# Substitutions in a minibinder against tRNA(adenine(34)) deaminase

The target was a bacterial tRNA(adenine(34)) deaminase.

Target sequence: MLSNFNELDHEYFMGEALKEAENAGKRGDRAIGTVIVHHNEIIARGSNKIESYDNNLLHAEIDAMNKCGSYLRKHARECVIYTTVEPCIMCLSSIVMGNIRSVVYAREDKYMNMKPFIQSNPYIEKRVHHYLGEYWKKILLIY

Starting binder sequence: QSWKDMSPEAREARKQRFKAARDYVENTYLNGKGPRTNEGELAMVSKAVAIIMAGSPEEVRRLLQ

All structures and binding outcomes described here were computed, not measured.

## 1. Binder positions 14 and 49

Arg14→Ala with Val49→Phe was predicted to bind far more loosely than the starting design, which remained the running best. Binder Arg14 had formed salt bridges with target Asp9 and Glu11, while Val49 had rested on target Leu18. The variant could not be placed reliably. Lost charge pairing or crowding by the larger ring could have been responsible.

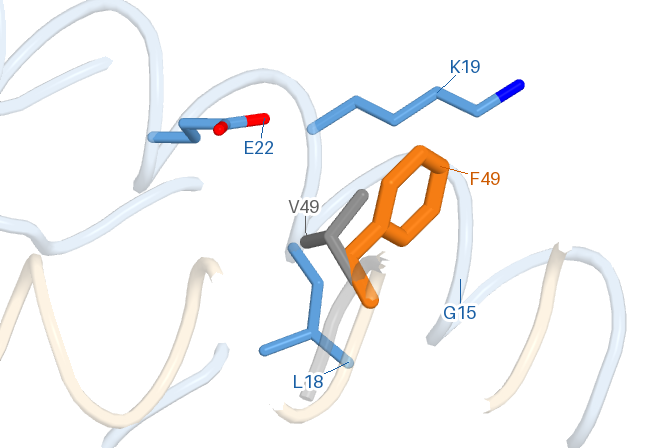
Val49→Phe overlaid on the earlier pose, with the old side chain gray, the new one orange, and target Gly15, Leu18, Lys19 and Glu22 blue. Here and below, any dashes link polar atoms that lie close in one sampled model; a bond that most other predictions lack is treated as absent in the text.

## 2. Binder positions 14, 18 and 42

With Arg14→Leu, Phe18→Pro and Leu42→Val in place, predicted binding was far weaker, and no dependable pose emerged. Binder Phe18 had lain against target Glu11 and Gly15, and Leu42 against target Glu22, Gly25 and Lys26. Proline may have disrupted the binder's first helix, although the shorter valine and the loss of arginine could also have contributed.

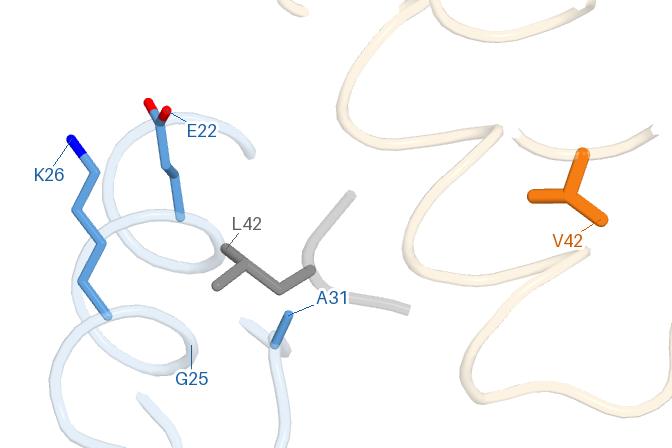
Leu42→Val overlaid on the earlier pose beside target Glu22, Gly25, Lys26 and Ala31.

## 3. Binder positions 4 and 29

The Lys4→Arg and Tyr29→Asn variant looked, in prediction, like a worse binder than the running best. Binder position 4 only grazed the target with either residue. Tyr29, however, had packed against and hydrogen-bonded to target Arg107, whereas asparagine kept no stable contact, probably because it was too short.

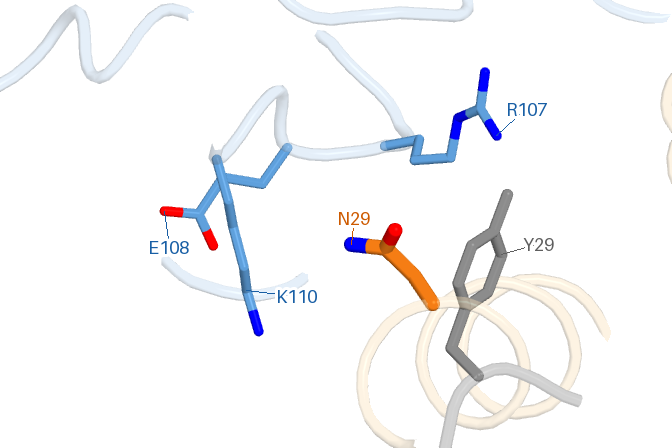
Tyr29→Asn with target Arg107, Glu108 and Lys110.

## 4. Binder positions 2, 41 and 48

Ser2→Arg, Glu41→Ile and Ala48→Ser together were predicted to perform worse than the running best. Binder Glu41 had formed salt bridges with target Arg30 and Arg107 and a hydrogen bond to the backbone of target Ala31. Isoleucine, capable of neither interaction, merely brushed Ala31, and the pose shifted. Positions 2 and 48 made no lasting contact, so losing the carboxylate was the likeliest cause.

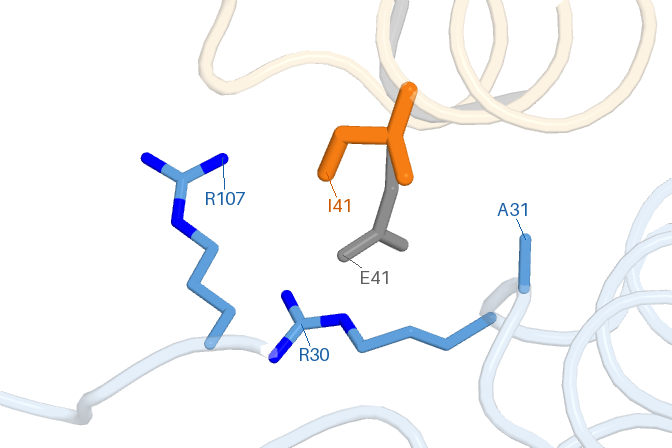
Glu41→Ile with target Arg30, Ala31 and Arg107.

## 5. Binder positions 14 and 18

Arg14→Val with Phe18→Leu was predicted to bind more tightly and became the running best. Val14 gave up the salt bridges to target Asp9 and Glu11 and lay against target Tyr12, while binder Leu18 met target Glu11 and Tyr12. The pose shifted, bringing binder Trp3 onto target Tyr12, binder Lys15 into a salt bridge with target Asp9, and binder Val25 onto target Trp136. The gain may have reflected this rearrangement more than either side chain itself.

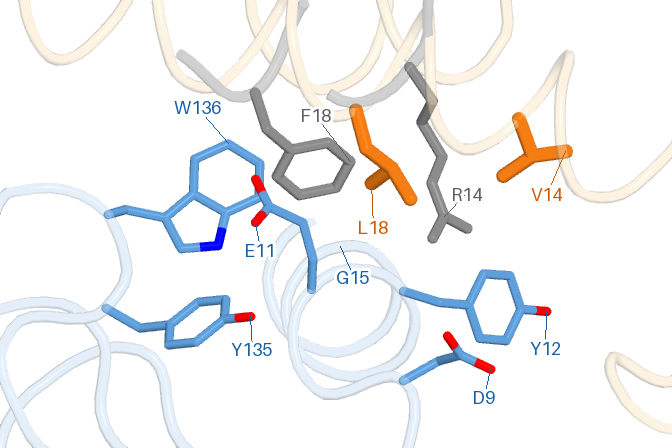
Phe18→Leu and Arg14→Val with target Asp9, Glu11, Tyr12, Gly15, Tyr135 and Trp136.

## 6. Binder positions 38 and 41

Once Asn38→Lys and Glu41→Phe were introduced, modelled binding was looser. Binder position 38 lost its hydrogen bond to target Arg30, and Phe41 traded the salt bridges with target Arg30 and Arg107 for packing against Ala31. Other packing contacts came and went. As in trial 4, a hydrophobic residue seemed a poor replacement for an acid beside these arginines.

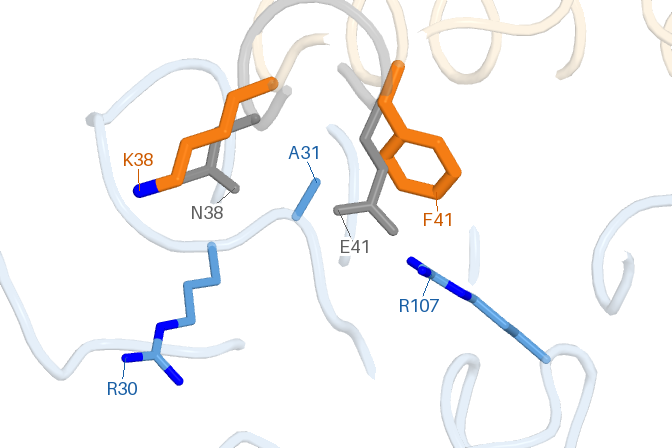
Glu41→Phe and Asn38→Lys with target Arg30, Ala31 and Arg107.

## 7. Binder positions 21 and 38

Ala21→Trp with Asn38→Lys looked like a far worse binder in the prediction. Binder Ala21 had fitted against target Trp136, but tryptophan found no steady partner. Lys38 lay along target Arg30 and hydrogen-bonded to the backbone of target Gly28. The binder moved and, despite gains elsewhere, lost the packing of Trp3 against target Asp9 and Tyr12 and the salt bridge from Lys15. Tryptophan was plausibly too large for the space alanine had occupied.

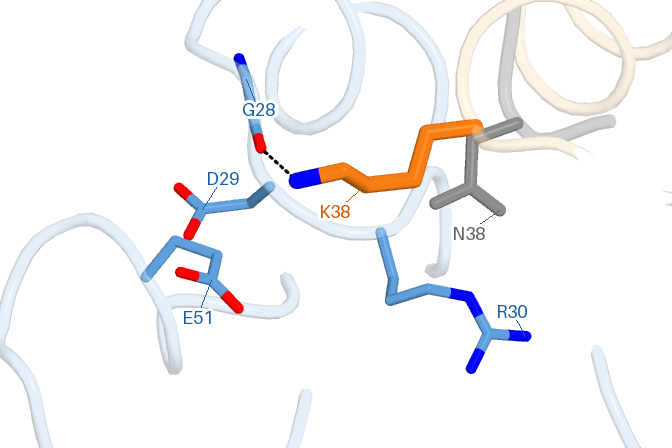
Asn38→Lys with target Gly28, Asp29, Arg30 and Glu51.

## 8. Binder positions 3 and 30

Trp3→Arg with Leu30→Lys was computed to perform far worse than the running best, and its placement was uncertain. Binder Trp3 had hydrogen-bonded to target Asp9 and nestled against Asp9, Tyr12 and Phe13, an aromatic fit that arginine probably could not reproduce. Binder Leu30 had no regular target contact, although its replacement might have affected the fold.

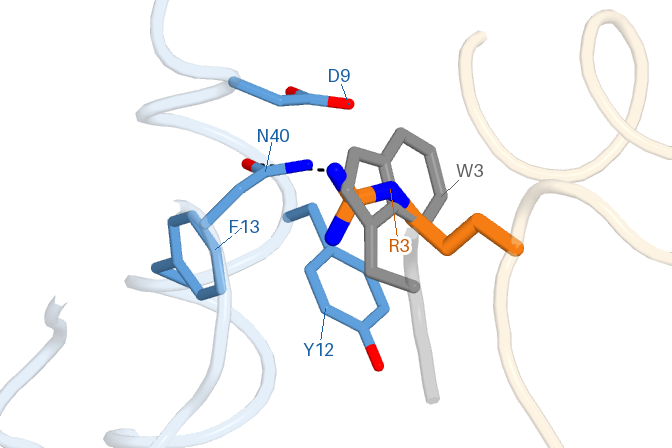
Trp3→Arg with target Asp9, Tyr12, Phe13 and Asn40.

## 9. Binder positions 15, 18 and 26

Lys15→Gln, Leu18→Ile and Glu26→Arg gave a binder expected to be far looser, with no trustworthy pose. Binder Lys15 had paired with target Asp9, binder Leu18 had packed against target Glu11 and Tyr12, and Glu26 had only skimmed target residues 136 to 139. Removing the lysine's charge and placing a β-branched residue in the helix were both possible causes.

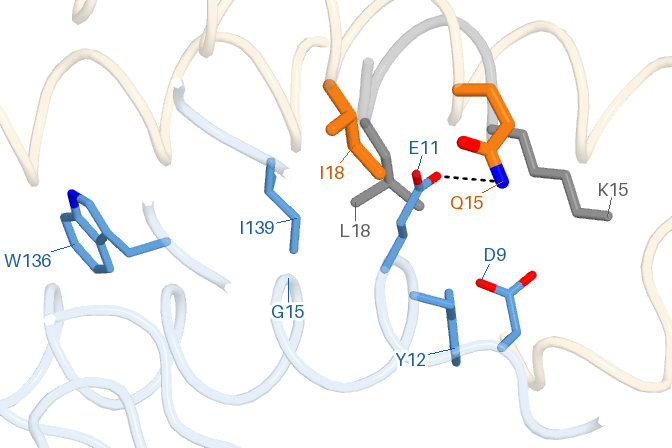
Leu18→Ile and Lys15→Gln with target Asp9, Glu11, Tyr12, Gly15, Trp136 and Ile139.

## 10. Binder positions 22 and 46

With Arg22→Tyr and Ser46→Tyr in place, predicted binding weakened sharply. Binder Arg22 had formed a salt bridge with target Glu11 and leaned on target Trp136, while Ser46 had hydrogen-bonded to target Glu22. No convincing complex was obtained, so lost charge at position 22 and excess bulk at position 46 remained conjectures.

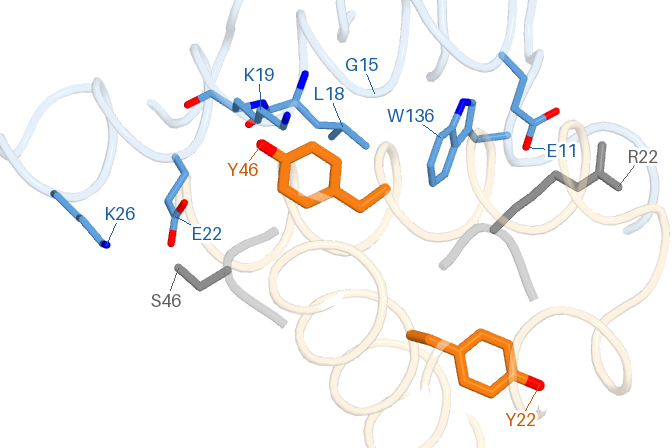
Arg22→Tyr and Ser46→Tyr overlaid on the earlier pose, with target residues including Glu11, Glu22 and Trp136.

## 11. Binder positions 3, 14 and 26

The Trp3→Thr, Val14→Trp and Glu26→Met variant appeared, as modelled, to be a far worse binder. Binder Thr3 still touched target Tyr12 but lost the tryptophan's contacts with Asp9 and Phe13, and binder Lys15 lost its salt bridge. Trp14 met target Tyr12 as valine had, and Met26 held no contact. Together with trial 8, this suggested that position 3 needed its large ring.

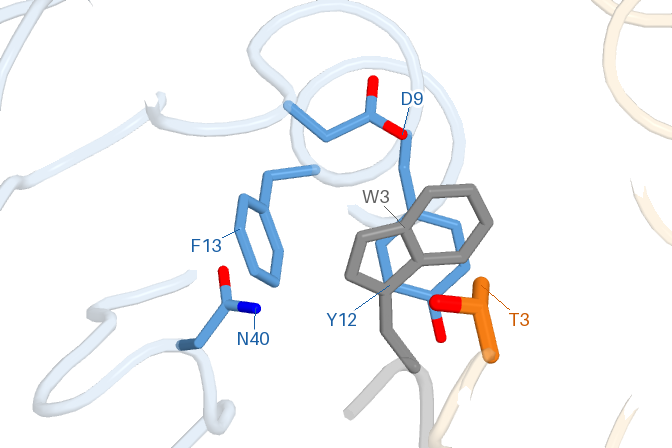
Trp3→Thr with target Asp9, Tyr12, Phe13 and Asn40.

## 12. Binder positions 29 and 38

Tyr29→Phe with Asn38→Lys was predicted to perform on par with the running best and was not carried forward. Binder Tyr29 had only grazed target Arg107 in this pose, whereas Phe29 packed against target Lys138 and Leu140. Lys38 again reached target Gly28 and Arg30. Binder Glu41 exchanged its salt bridge to target Arg107 for a hydrogen bond to the Ala31 backbone. Gains and losses may have cancelled, and the tolerance of Lys38 here pointed to Phe41 and Trp21 as the likelier liabilities in trials 6 and 7.

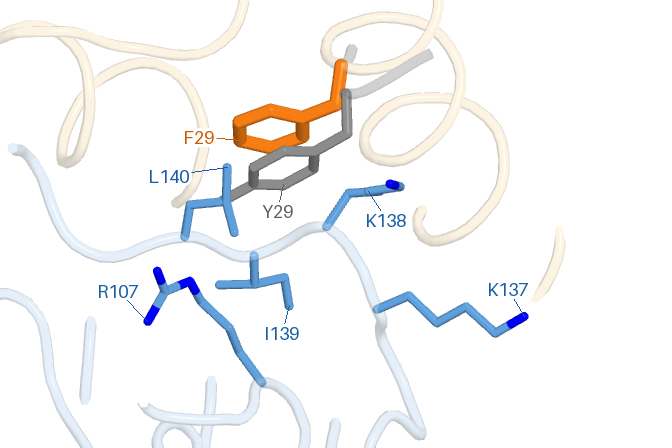
Tyr29→Phe with target Arg107, Lys137, Lys138, Ile139 and Leu140.

## 13. Binder positions 26, 38 and 41

Glu26→Asn, Asn38→Phe and Glu41→Ile were predicted to make binding far looser, and the variant could not be positioned with confidence. Binder Glu26 had been marginal to the interface, but Asn38 had engaged target Arg30, and binder Glu41 both Arg30 and Arg107. Their hydrophobic replacements presumably deprived these arginines of polar partners.

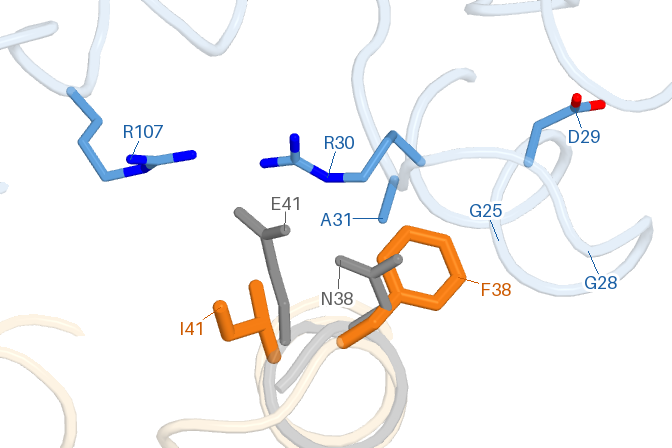
Asn38→Phe and Glu41→Ile overlaid on the earlier pose, with target residues including Arg30, Ala31 and Arg107.

## 14. Binder positions 18 and 19

Once Leu18→Phe and Lys19→Tyr were introduced, predicted binding was far tighter, and the variant became the running best. Where leucine had met target Glu11 and Tyr12, binder Phe18 reached target Glu11, Met14 and Tyr135. Binder Tyr19 packed against and hydrogen-bonded to Glu11, which lysine had scarcely touched.

Binder Trp3 also gained target Asn40, and binder Met6 gained target Tyr12. Binder Lys15 traded its salt bridge for packing against Glu11, and binder Asn38 lost its hydrogen bond. Broader aromatic packing probably outweighed these losses, although neither substitution was tested alone.

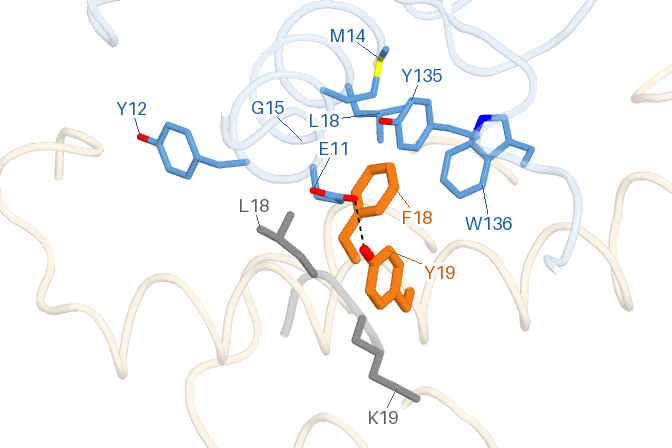
Leu18→Phe and Lys19→Tyr with target residues including Glu11, Tyr12, Met14 and Tyr135.

## 15. Binder positions 2, 14 and 28

Ser2→Arg, Val14→Arg and Thr28→Leu looked like a better binder in the prediction, and all three entered the running best. Binder Arg14 kept valine's packing against target Tyr12, adding a hydrogen bond to its backbone and a salt bridge with target Glu16. Arg2 made only glancing contact, and Leu28 none that persisted. Binder Phe18 gained target Gly15 and binder Tyr29 gained target Arg107, while binder Met53 lost target Lys19.

Arg14 was the most plausible contributor, though it was not isolated. It now had different partners than in the starting design, suggesting that its value depended on the pose.

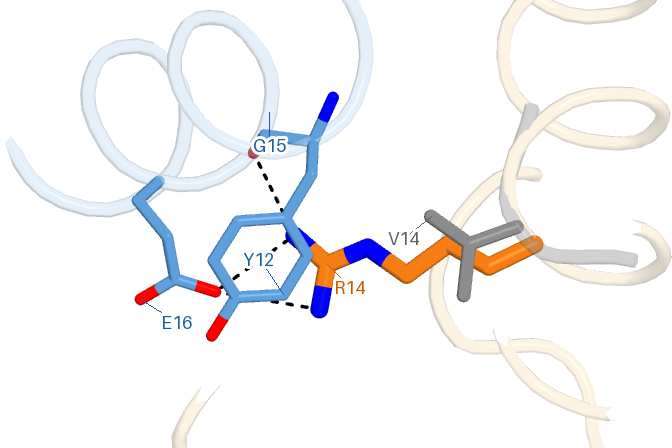
Val14→Arg with target Tyr12, Gly15 and Glu16.

## 16. Binder positions 12, 48 and 51

Glu12→Ala, Ala48→Ser and Ile51→Leu were computed to perform about as well as the running best, which was retained. None of these binder positions held a target contact before or after, consistent with their apparent tolerance. Elsewhere, binder Tyr29 gained packing against target Trp136, and binder Phe18 lost target Gly15.

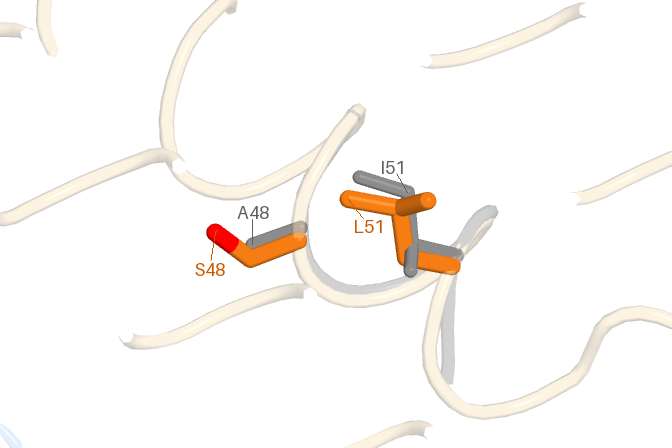
Ala48→Ser and Ile51→Leu, with no target residue near enough to be drawn.

## The best design and the target's preferences

The best design overall came from trial 15. It had a confidently modelled interface and was predicted to bind far better than the starting design.

Final binder sequence: QRWKDMSPEAREARKQRFYAARDYVENLYLNGKGPRTNEGELAMVSKAVAIIMAGSPEEVRRLLQ

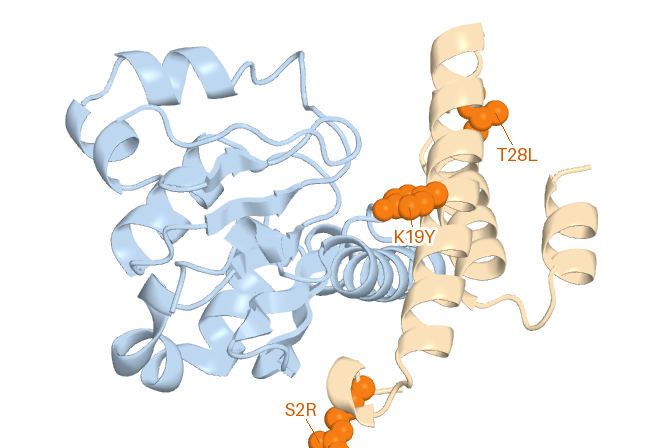
The final complex, with the target pale blue, the binder pale orange and the side chains that differ from the start as orange spheres.

Because positions 14 and 18 had returned to their starting residues, the net substitutions were Ser2→Arg, Lys19→Tyr and Thr28→Leu. Of these, only Tyr19 made steady contact with the target.

The predictions favored aromatic binder residues around the target's N-terminal helix: Trp3 against target Asp9, Tyr12, Phe13 and Asn40, Phe18 against target Glu11, Met14, Gly15 and Trp136, and Tyr19 hydrogen-bonded to target Glu11. They also favored complementary charges, with binder Arg14 facing target Glu16 and binder Glu41 paired with target Arg30 and Arg107. The best design kept long side chains at binder position 22, against target Tyr135 and Trp136, and at position 29, where tyrosine or phenylalanine appeared acceptable. On the binder's second helix, aliphatic Leu42, Val45 and Val49 and the small, polar Ser46 surrounded target Glu22.

The predictions disfavored variants that replaced Trp3, made binder position 41 hydrophobic, shortened position 29 to asparagine, put proline in the first helix, or placed bulky rings at positions 21, 46 or 49. Since every trial combined substitutions, each of these preferences remained an inference.